# Exploring a nanobody interface on a DUF6894 protein

The surface this nanobody covers on the DUF6894 domain-containing protein of *Rhizobium rosettiformans* combines hydrophobic strand residues, a helix carrying both nonpolar and charged side chains, and neighboring loops. All structures and binding effects here are computed estimates, untested at the bench.

Target sequence: MFYFDIRTEVCTIPDVEGIFMPTADHAIREAQLAARDMVIEAIMRETAIDGTTIEVRDEAGNIVEAVPLTSVIKFGHPHSASGT

Starting nanobody: QVQLQESGGGLVQPGGSLRLSCAASGSFSFPIKRGWYRQAPGKQREQVATISVFGRINYADSVKGRFTISRDNAKNTVYLQMNSLKPEDTAVYYCNAQYITSDGSPGESWGQGTQVTVSS

A model of the two together, with the target as the first chain:
Amino acid sequence: MFYFDIRTEVCTIPDVEGIFMPTADHAIREAQLAARDMVIEAIMRETAIDGTTIEVRDEAGNIVEAVPLTSVIKFGHPHSASGT
Amino acid sequence: QVQLQESGGGLVQPGGSLRLSCAASGSFSFPIKRGWYRQAPGKQREQVATISVFGRINYADSVKGRFTISRDNAKNTVYLQMNSLKPEDTAVYYCNAQYITSDGSPGESWGQGTQVTVSS
């Protein structure tokens, strides 16, 4: 069982329901996918994404990973595939 | 403030199908959880289906296998496909969104409701 808390600059929104996932790696990948969706929504609404982090927490309360929304953005060249 | 607009309700015969839609608009950073609730006359509002940004989907036991929640993030819209409708599904259906506001605070919004009537 893993929990996906959302930390913002003003509060932390706790996940009280949780989601069963077989491993921490599955939970981390799900948090990264959710962060991408959040970034897409923020871009569409022209709102800031800095200061928001998804904290993946296990059943014992340990944070197994923190996923800042900015961490899912790649700032490299979209054309880094060698001028194709 | 997020505004929710429902559509797709109506009168249908038992065994029929309807698809409800809920479009979200207004100022917010990101919806966390979207869902459908219903209230029949003389009853309390009950959860029908929810979908979270983290992939958690929940259905009431009375609708499992008949109703399907889905979302289209590009349209900021959540759908409820209702198949094999029964008279006990008759209710006002409300959509709900839980979201993060632009200042980072949690928010919640409800639609005004759409009537679904299942009758011969």

Numbering is sequential along each chain, not by an antibody scheme. Substitutions are always in the nanobody, and each variant is built on and compared with the best design so far.

At the start, the nanobody's CDR1 loop meets the helix around target M38, CDR2 covers target F4 and I19, and CDR3 lies along target T8 and I13.

## F30->Y + I100->F

In CDR1, F30 rests on target M38, while I100 in CDR3 touches target I6, T8 and I13. With tyrosine and phenylalanine in their places, the variant is predicted to bind worse. The model cannot place it reliably, so there are no new contacts to show which substitution is responsible.

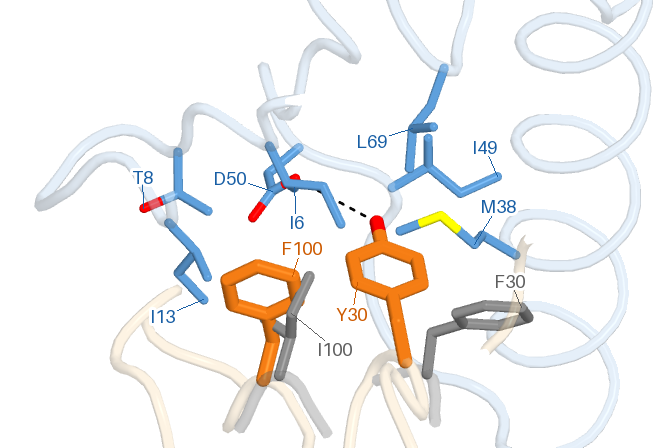
F30->Y + I100->F, with old side chains in gray, new ones in orange, and target residues including I6, I13 and M38 in blue. Throughout, dashed lines are the polar contacts of just the one model drawn; a bond that most other predictions lack is treated as absent in the text.

## R56->K + N58->T + S105->P

R56 in CDR2 forms a salt bridge with target E17, hydrogen-bonds to the target G18 backbone and leans on target I19. N58 grazes target E17, and S105 grazes target V10 and C11. Predicted binding is about the same. Lysine reproduces arginine's main interactions, probably because it too is long and positive. T58 and P105 make no lasting contact, and binder G104 loses its backbone hydrogen bond to target T8.

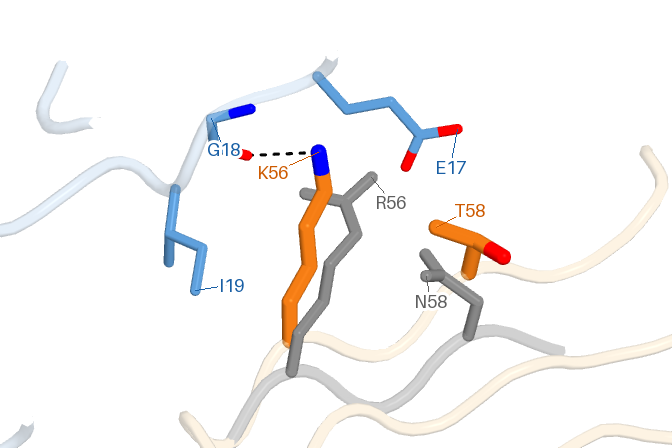
R56->K + N58->T beside target E17, G18 and I19.

## F30->I + R56->Y

Isoleucine replaces the ring on target M38, and tyrosine replaces the arginine paired with target E17. The ranking hardly moves. I30 touches target M38, A42 and T47, while Y56 lies against target F4, I19 and M21. This packing, with a new hydrogen bond from N58 to target E17, may offset the missing salt bridge and contacts lost by binder F28 and I100.

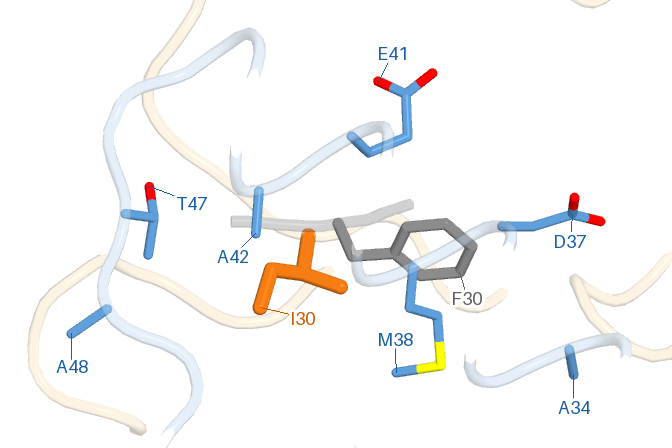
F30->I near target M38, A42 and T47.

## G26->R + I32->P

The G26 backbone hydrogen-bonds to target R45, and I32 sits against target I6. Changing them to arginine and proline brings a large predicted loss, with no dependable bound arrangement. Both substitutions restrict the backbone, so either could distort CDR1.

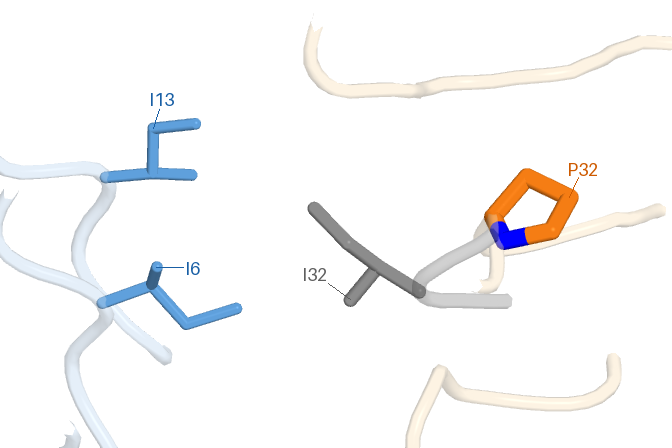
I32->P beside target I6 and I13.

## I32->G + S102->Q

Here glycine removes the side chain touching target I6, while glutamine replaces a serine that brushes target T47. The variant ranks lower, and its placement is uncertain. Together with the proline result, this suggests that I32 provides useful packing, although neither variant isolates it.

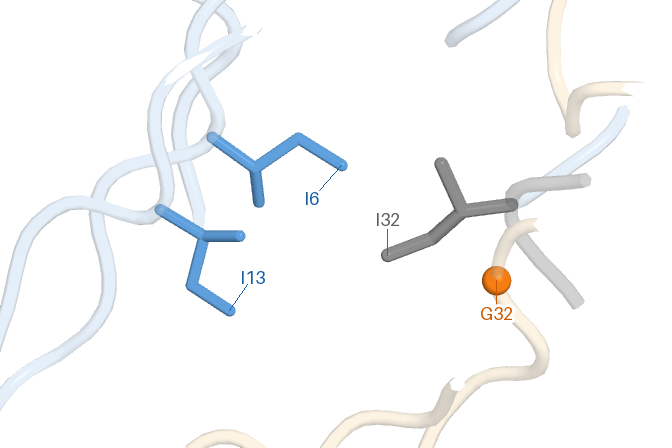
I32->G with target I6 and I13.

## F30->Y + P106->A

F30, on target M38, again becomes tyrosine, and P106, on target I13, becomes alanine. There is no clear change in predicted binding. Y30 contacts target M38, A42, T52 and L69 and hydrogen-bonds to target D50, while A106 retains proline's contact. Tolerance of tyrosine here points toward I100->F as the likelier cause of the first variant's loss.

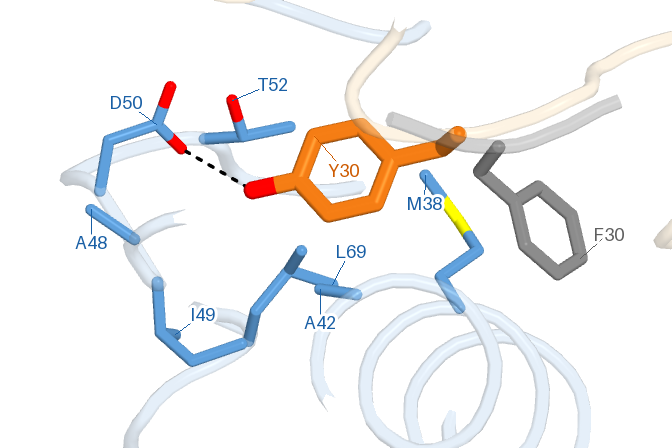
F30->Y among target M38, D50, T52 and L69.

## I100->F + G104->V

Phenylalanine replaces I100 against target I6, T8 and I13, and valine replaces G104, whose backbone bonds to target T8. The pair is predicted to diminish binding and yields no trustworthy complex. Both variants containing F100 fare poorly, suggesting that the ring fits badly, though valine could also strain the loop.

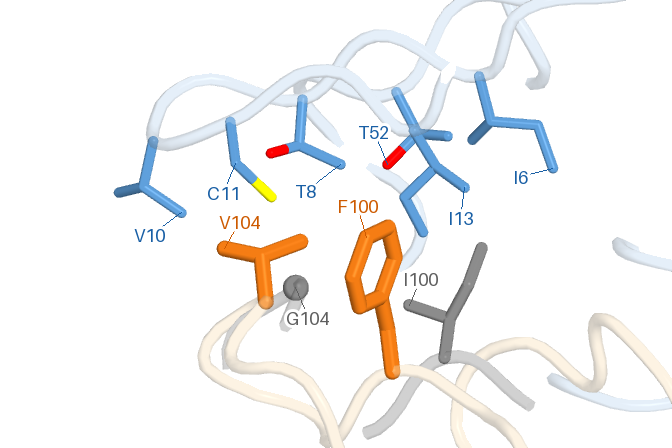
I100->F + G104->V near target I6, T8, V10 and I13.

## K33->G + R56->F

K33 and R56 both form salt bridges with target E17. With glycine and phenylalanine instead, the variant ranks about level with the start, which remains the best design so far. G33 makes no stable contact, binder R71 loses its salt bridge to target D37, and I100 leaves target I6. F56 settles on target F4, I19 and M21, and N58 bonds to target E17, plausibly compensating.

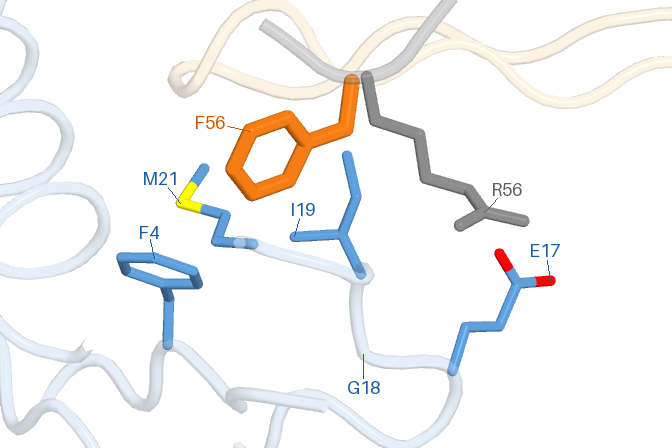
R56->F beside target F4, E17, I19 and M21.

## S29->T + F30->H + S105->W

S29 only skims target E41, A42 and T47, F30 rests on target M38, and S105 scarcely reaches target V10 and C11. This combination is predicted to bind better and becomes the best design so far.

H30 touches target M38, T52 and L69 and hydrogen-bonds to target D50, while W105 covers target V10 and C11. V53 loses contact with target M38, and I100 with target I6. Tryptophan's broad ring probably suits the nonpolar loop patch. Histidine may help too, but Y30 makes similar contacts in a variant with no gain.

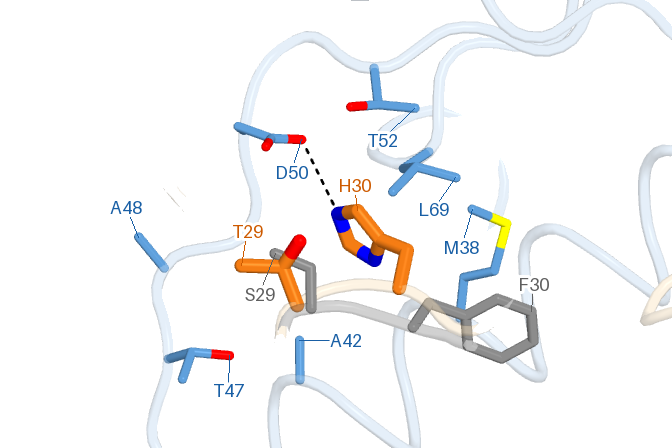
S29->T + F30->H near target M38, D50, T52 and L69.

## F54->T + N58->R + W105->F

F54 nestles among target F4, I6, A34 and I54, N58 now bonds to target E17, and W105 covers target V10 and C11. The result is a predicted loss. T54 retains only target F4 and A34, and F105 only target V10. R58 gains a salt bridge to target E17 and a bond to the target G18 backbone, but partly at the expense of binder R56. Reduced hydrophobic packing likely outweighs the additions.

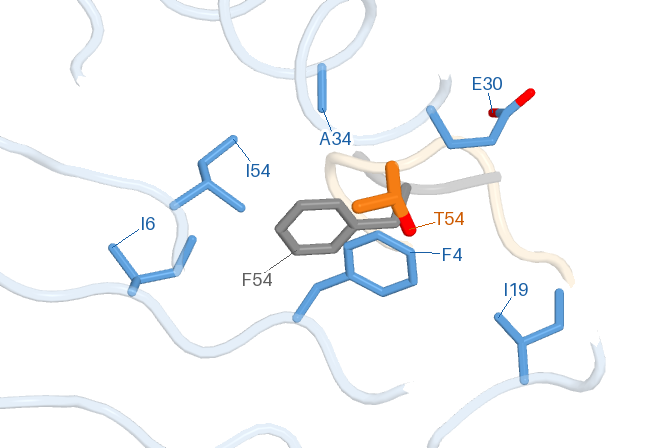
F54->T among target F4, I6, A34 and I54.

## G26->R + I100->T

G26 now only brushes target R45, while I100 lies on target T8 and I13. With arginine and threonine, the nanobody is predicted to bind more weakly. R26 remains marginal, and T100 merely grazes target I6, T8 and I13. Threonine is probably too small and polar for this patch, though arginine may carry its own cost.

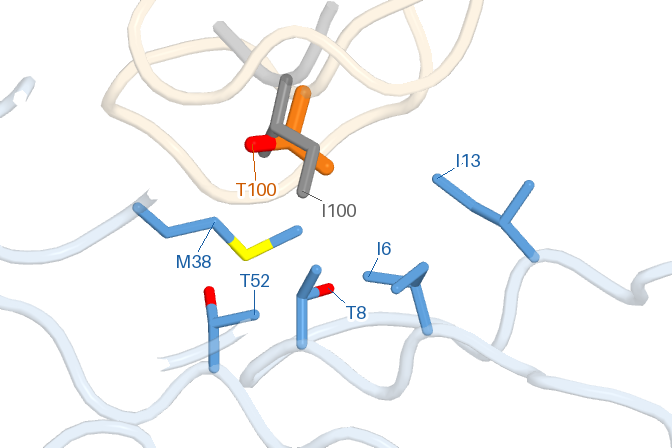
I100->T near target I6, T8 and I13.

## F28->P + H30->F

Proline replaces F28 against target R45, and phenylalanine returns in place of the histidine bonded to target D50. This variant ranks lower. P28 still meets target R45, and F30 contacts target M38, A42, I49 and L69 but cannot supply the hydrogen bond. That absence may matter, as may a stiffer backbone or the lost salt bridge between binder R71 and target D37.

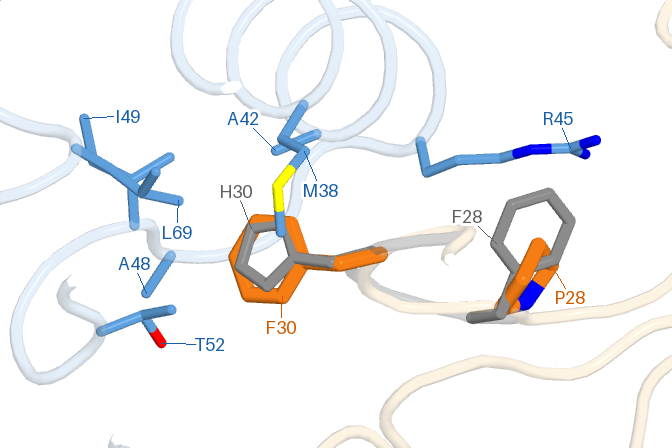
F28->P + H30->F beside target M38, R45 and L69.

## G55->H + D103->S

G55 in CDR2 has no consistent partner, and D103 in CDR3 lightly touches target V10. Histidine and serine are predicted to boost binding, and both are carried forward. H55 lies against target E30 and hydrogen-bonds to it, while S103 stays peripheral. F28 adds a backbone bond to target R45, and V53 regains target M38. A hydrogen-bond donor likely suits the acidic helix, and removing a negative charge may also help.

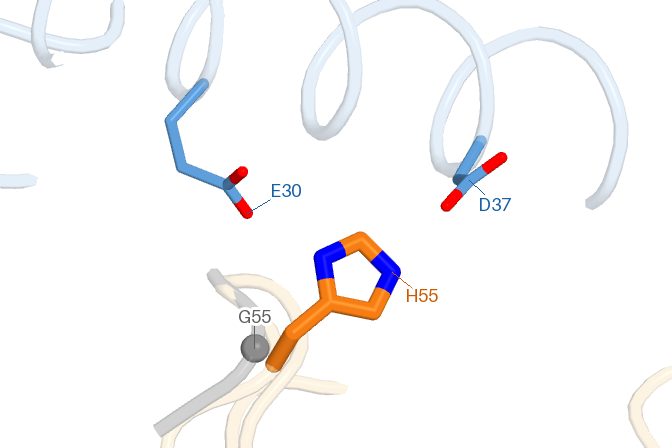
G55->H with target E30 and D37.

## P31->H + H55->N

Histidine replaces P31, which leans on target E41, and asparagine replaces H55, the partner of target E30. Predicted binding holds roughly steady, and neither is kept. H31 hydrogen-bonds to target E41 through backbone and side chain, while N55 loses its hold on the target, so the effects may cancel.

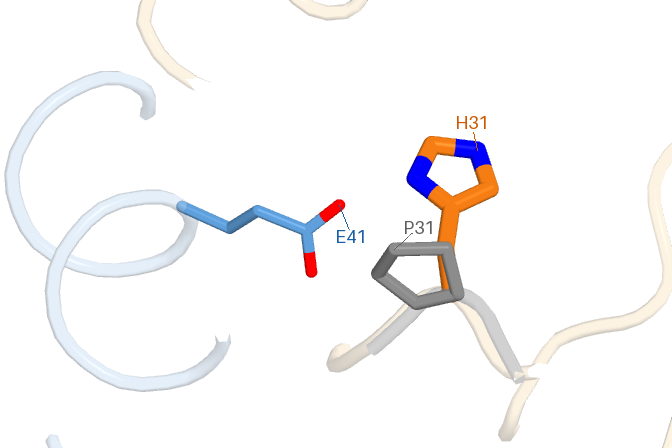
P31->H beside target E41.

## F28->M + P106->Y

F28 both presses against target R45 and bonds to it through the backbone, and P106 sits on target I13. Methionine and tyrosine produce a predicted loss. Y106 preserves its contact, but M28 hardly reaches target R45, and H30 loses target L69. The looser contact at position 28 is a plausible cause, since aromatic rings pair well with arginine's flat, charged end.

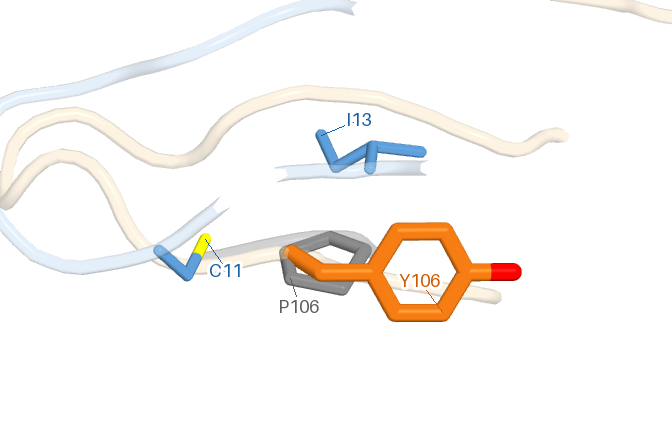
P106->Y near target C11 and I13.

## T29->A + G107->D

T29 grazes target T47 and D50, and G107 has no regular contact. The variant ranks higher and becomes the best design so far. The A29 backbone bonds to target R45, H30 adds packing against target D50, and H55 gains a hydrogen bond to target D37. Alanine may let CDR1 settle more closely. D107 finds no partner, so contacts cannot explain any contribution it makes.

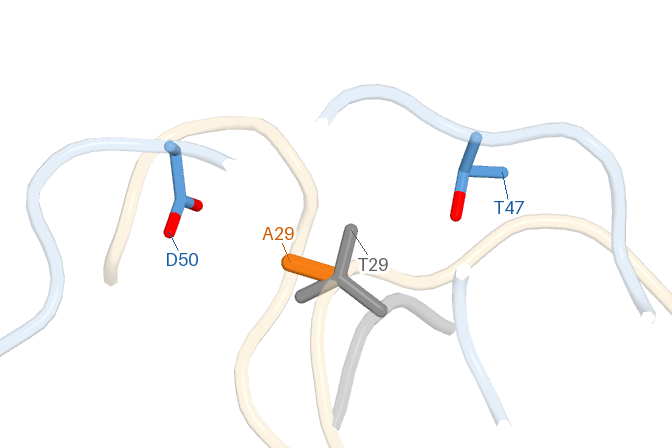
T29->A near target T47 and D50.

## P31->I + R56->K

P31 rests on target E41, while R56 now forms salt bridges with target D15 and E17 and contacts target G18 and I19. With isoleucine and lysine, the nanobody is predicted to bind more tightly, and both are retained. K56 keeps target E17, G18 and I19, but I31 has no persistent contact and H30 loses target L69. The contacts do not explain this gain.

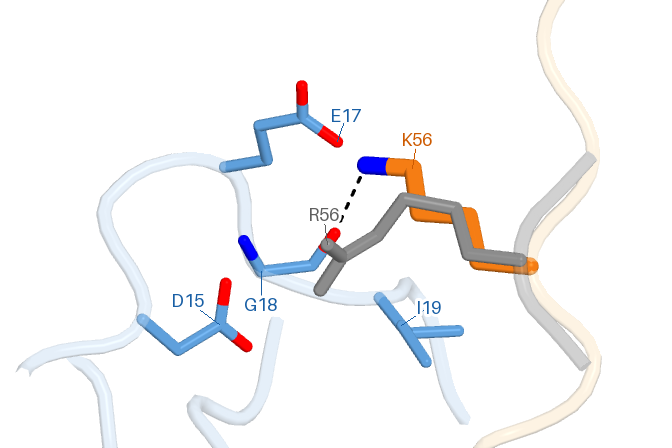
R56->K beside target D15, E17, G18 and I19.

## F54->D + K56->E

Aspartate replaces the ring among target F4, I6, A34 and I54, and glutamate replaces the lysine paired with target E17. The variant is predicted to bind far worse and cannot be positioned with confidence. Burying a charge in a hydrophobic patch and placing like charges together are both likely to be costly.

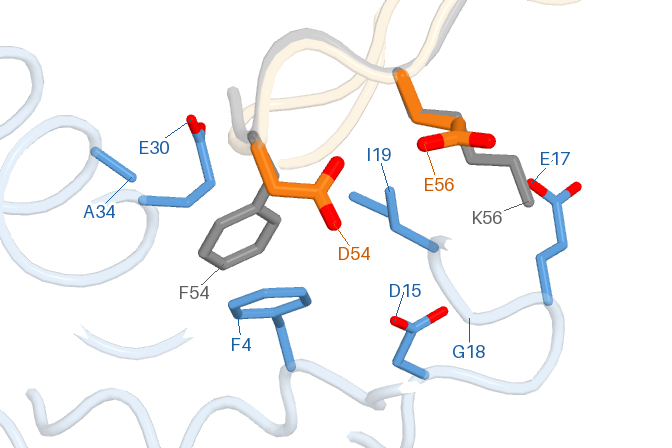
F54->D + K56->E laid onto the earlier design's pose, near target F4, E17, I19 and A34.

## A29->R + W105->P

A29 now only skims target R45 and D50, while W105 covers target V10 and C11. With arginine and proline, the variant ranks lower. R29 forms salt bridges with target E9 and D50 and hydrogen bonds with target R45 and T52. However, P105 just grazes target C11, and G104 loses its bond to target T8, as in the earlier P105 variant. The damage to CDR3 probably outweighs the new polar contacts.

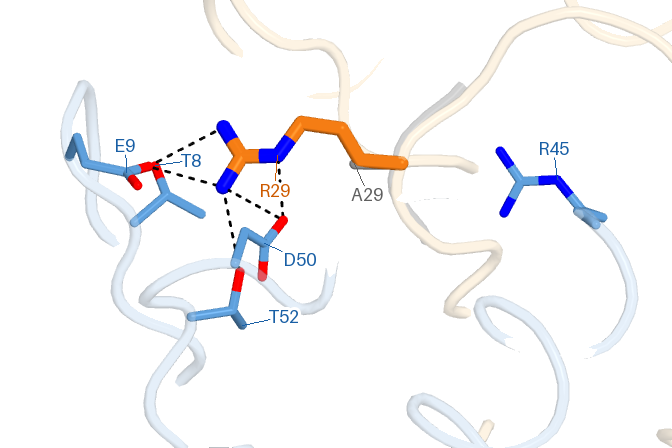
A29->R among target E9, R45, D50 and T52.

## The final design

The best design overall carries S29->A + F30->H + P31->I + G55->H + R56->K + D103->S + S105->W + G107->D. It is predicted to bind far better than the start, and its interface is modeled with confidence.

Final nanobody: QVQLQESGGGLVQPGGSLRLSCAASGSFAHIIKRGWYRQAPGKQREQVATISVFHKINYADSVKGRFTISRDNAKNTVYLQMNSLKPEDTAVYYCNAQYITSSGWPDESWGQGTQVTVSS

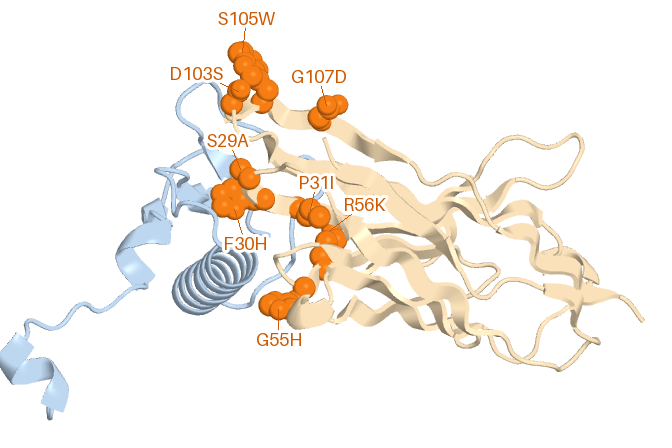
The final complex, with the target in pale blue, the nanobody in pale orange, and side chains that differ from the start as orange spheres.

## What this target wants from a binder

The predictions favor a hydrophobic center: an aromatic F54 against target F4, I6, A34 and I54, supported by the aliphatic binder residues I32, V53 and I100. At the edges they favor large rings, with W105 over target V10 and C11 and F28 against target R45.

Around that center, hydrogen-bond donors suit the target's acids, with H30 facing target D50 and H55 facing target E30 and D37. Binder K33, K56 and N58 engage target E17, and framework R71 pairs with target D37. Position 56 also tolerates an aromatic ring that trades the salt bridge for packing.

The predictions disfavor acidic residues at binder positions 54 and 56 together, a small polar residue at 54, glycine or proline at 32, phenylalanine or threonine at 100, and giving up W105. Because these substitutions come in combinations, each preference is an inference. Overall, the predictions favor adding polar contacts only while the hydrophobic packing stays largely intact.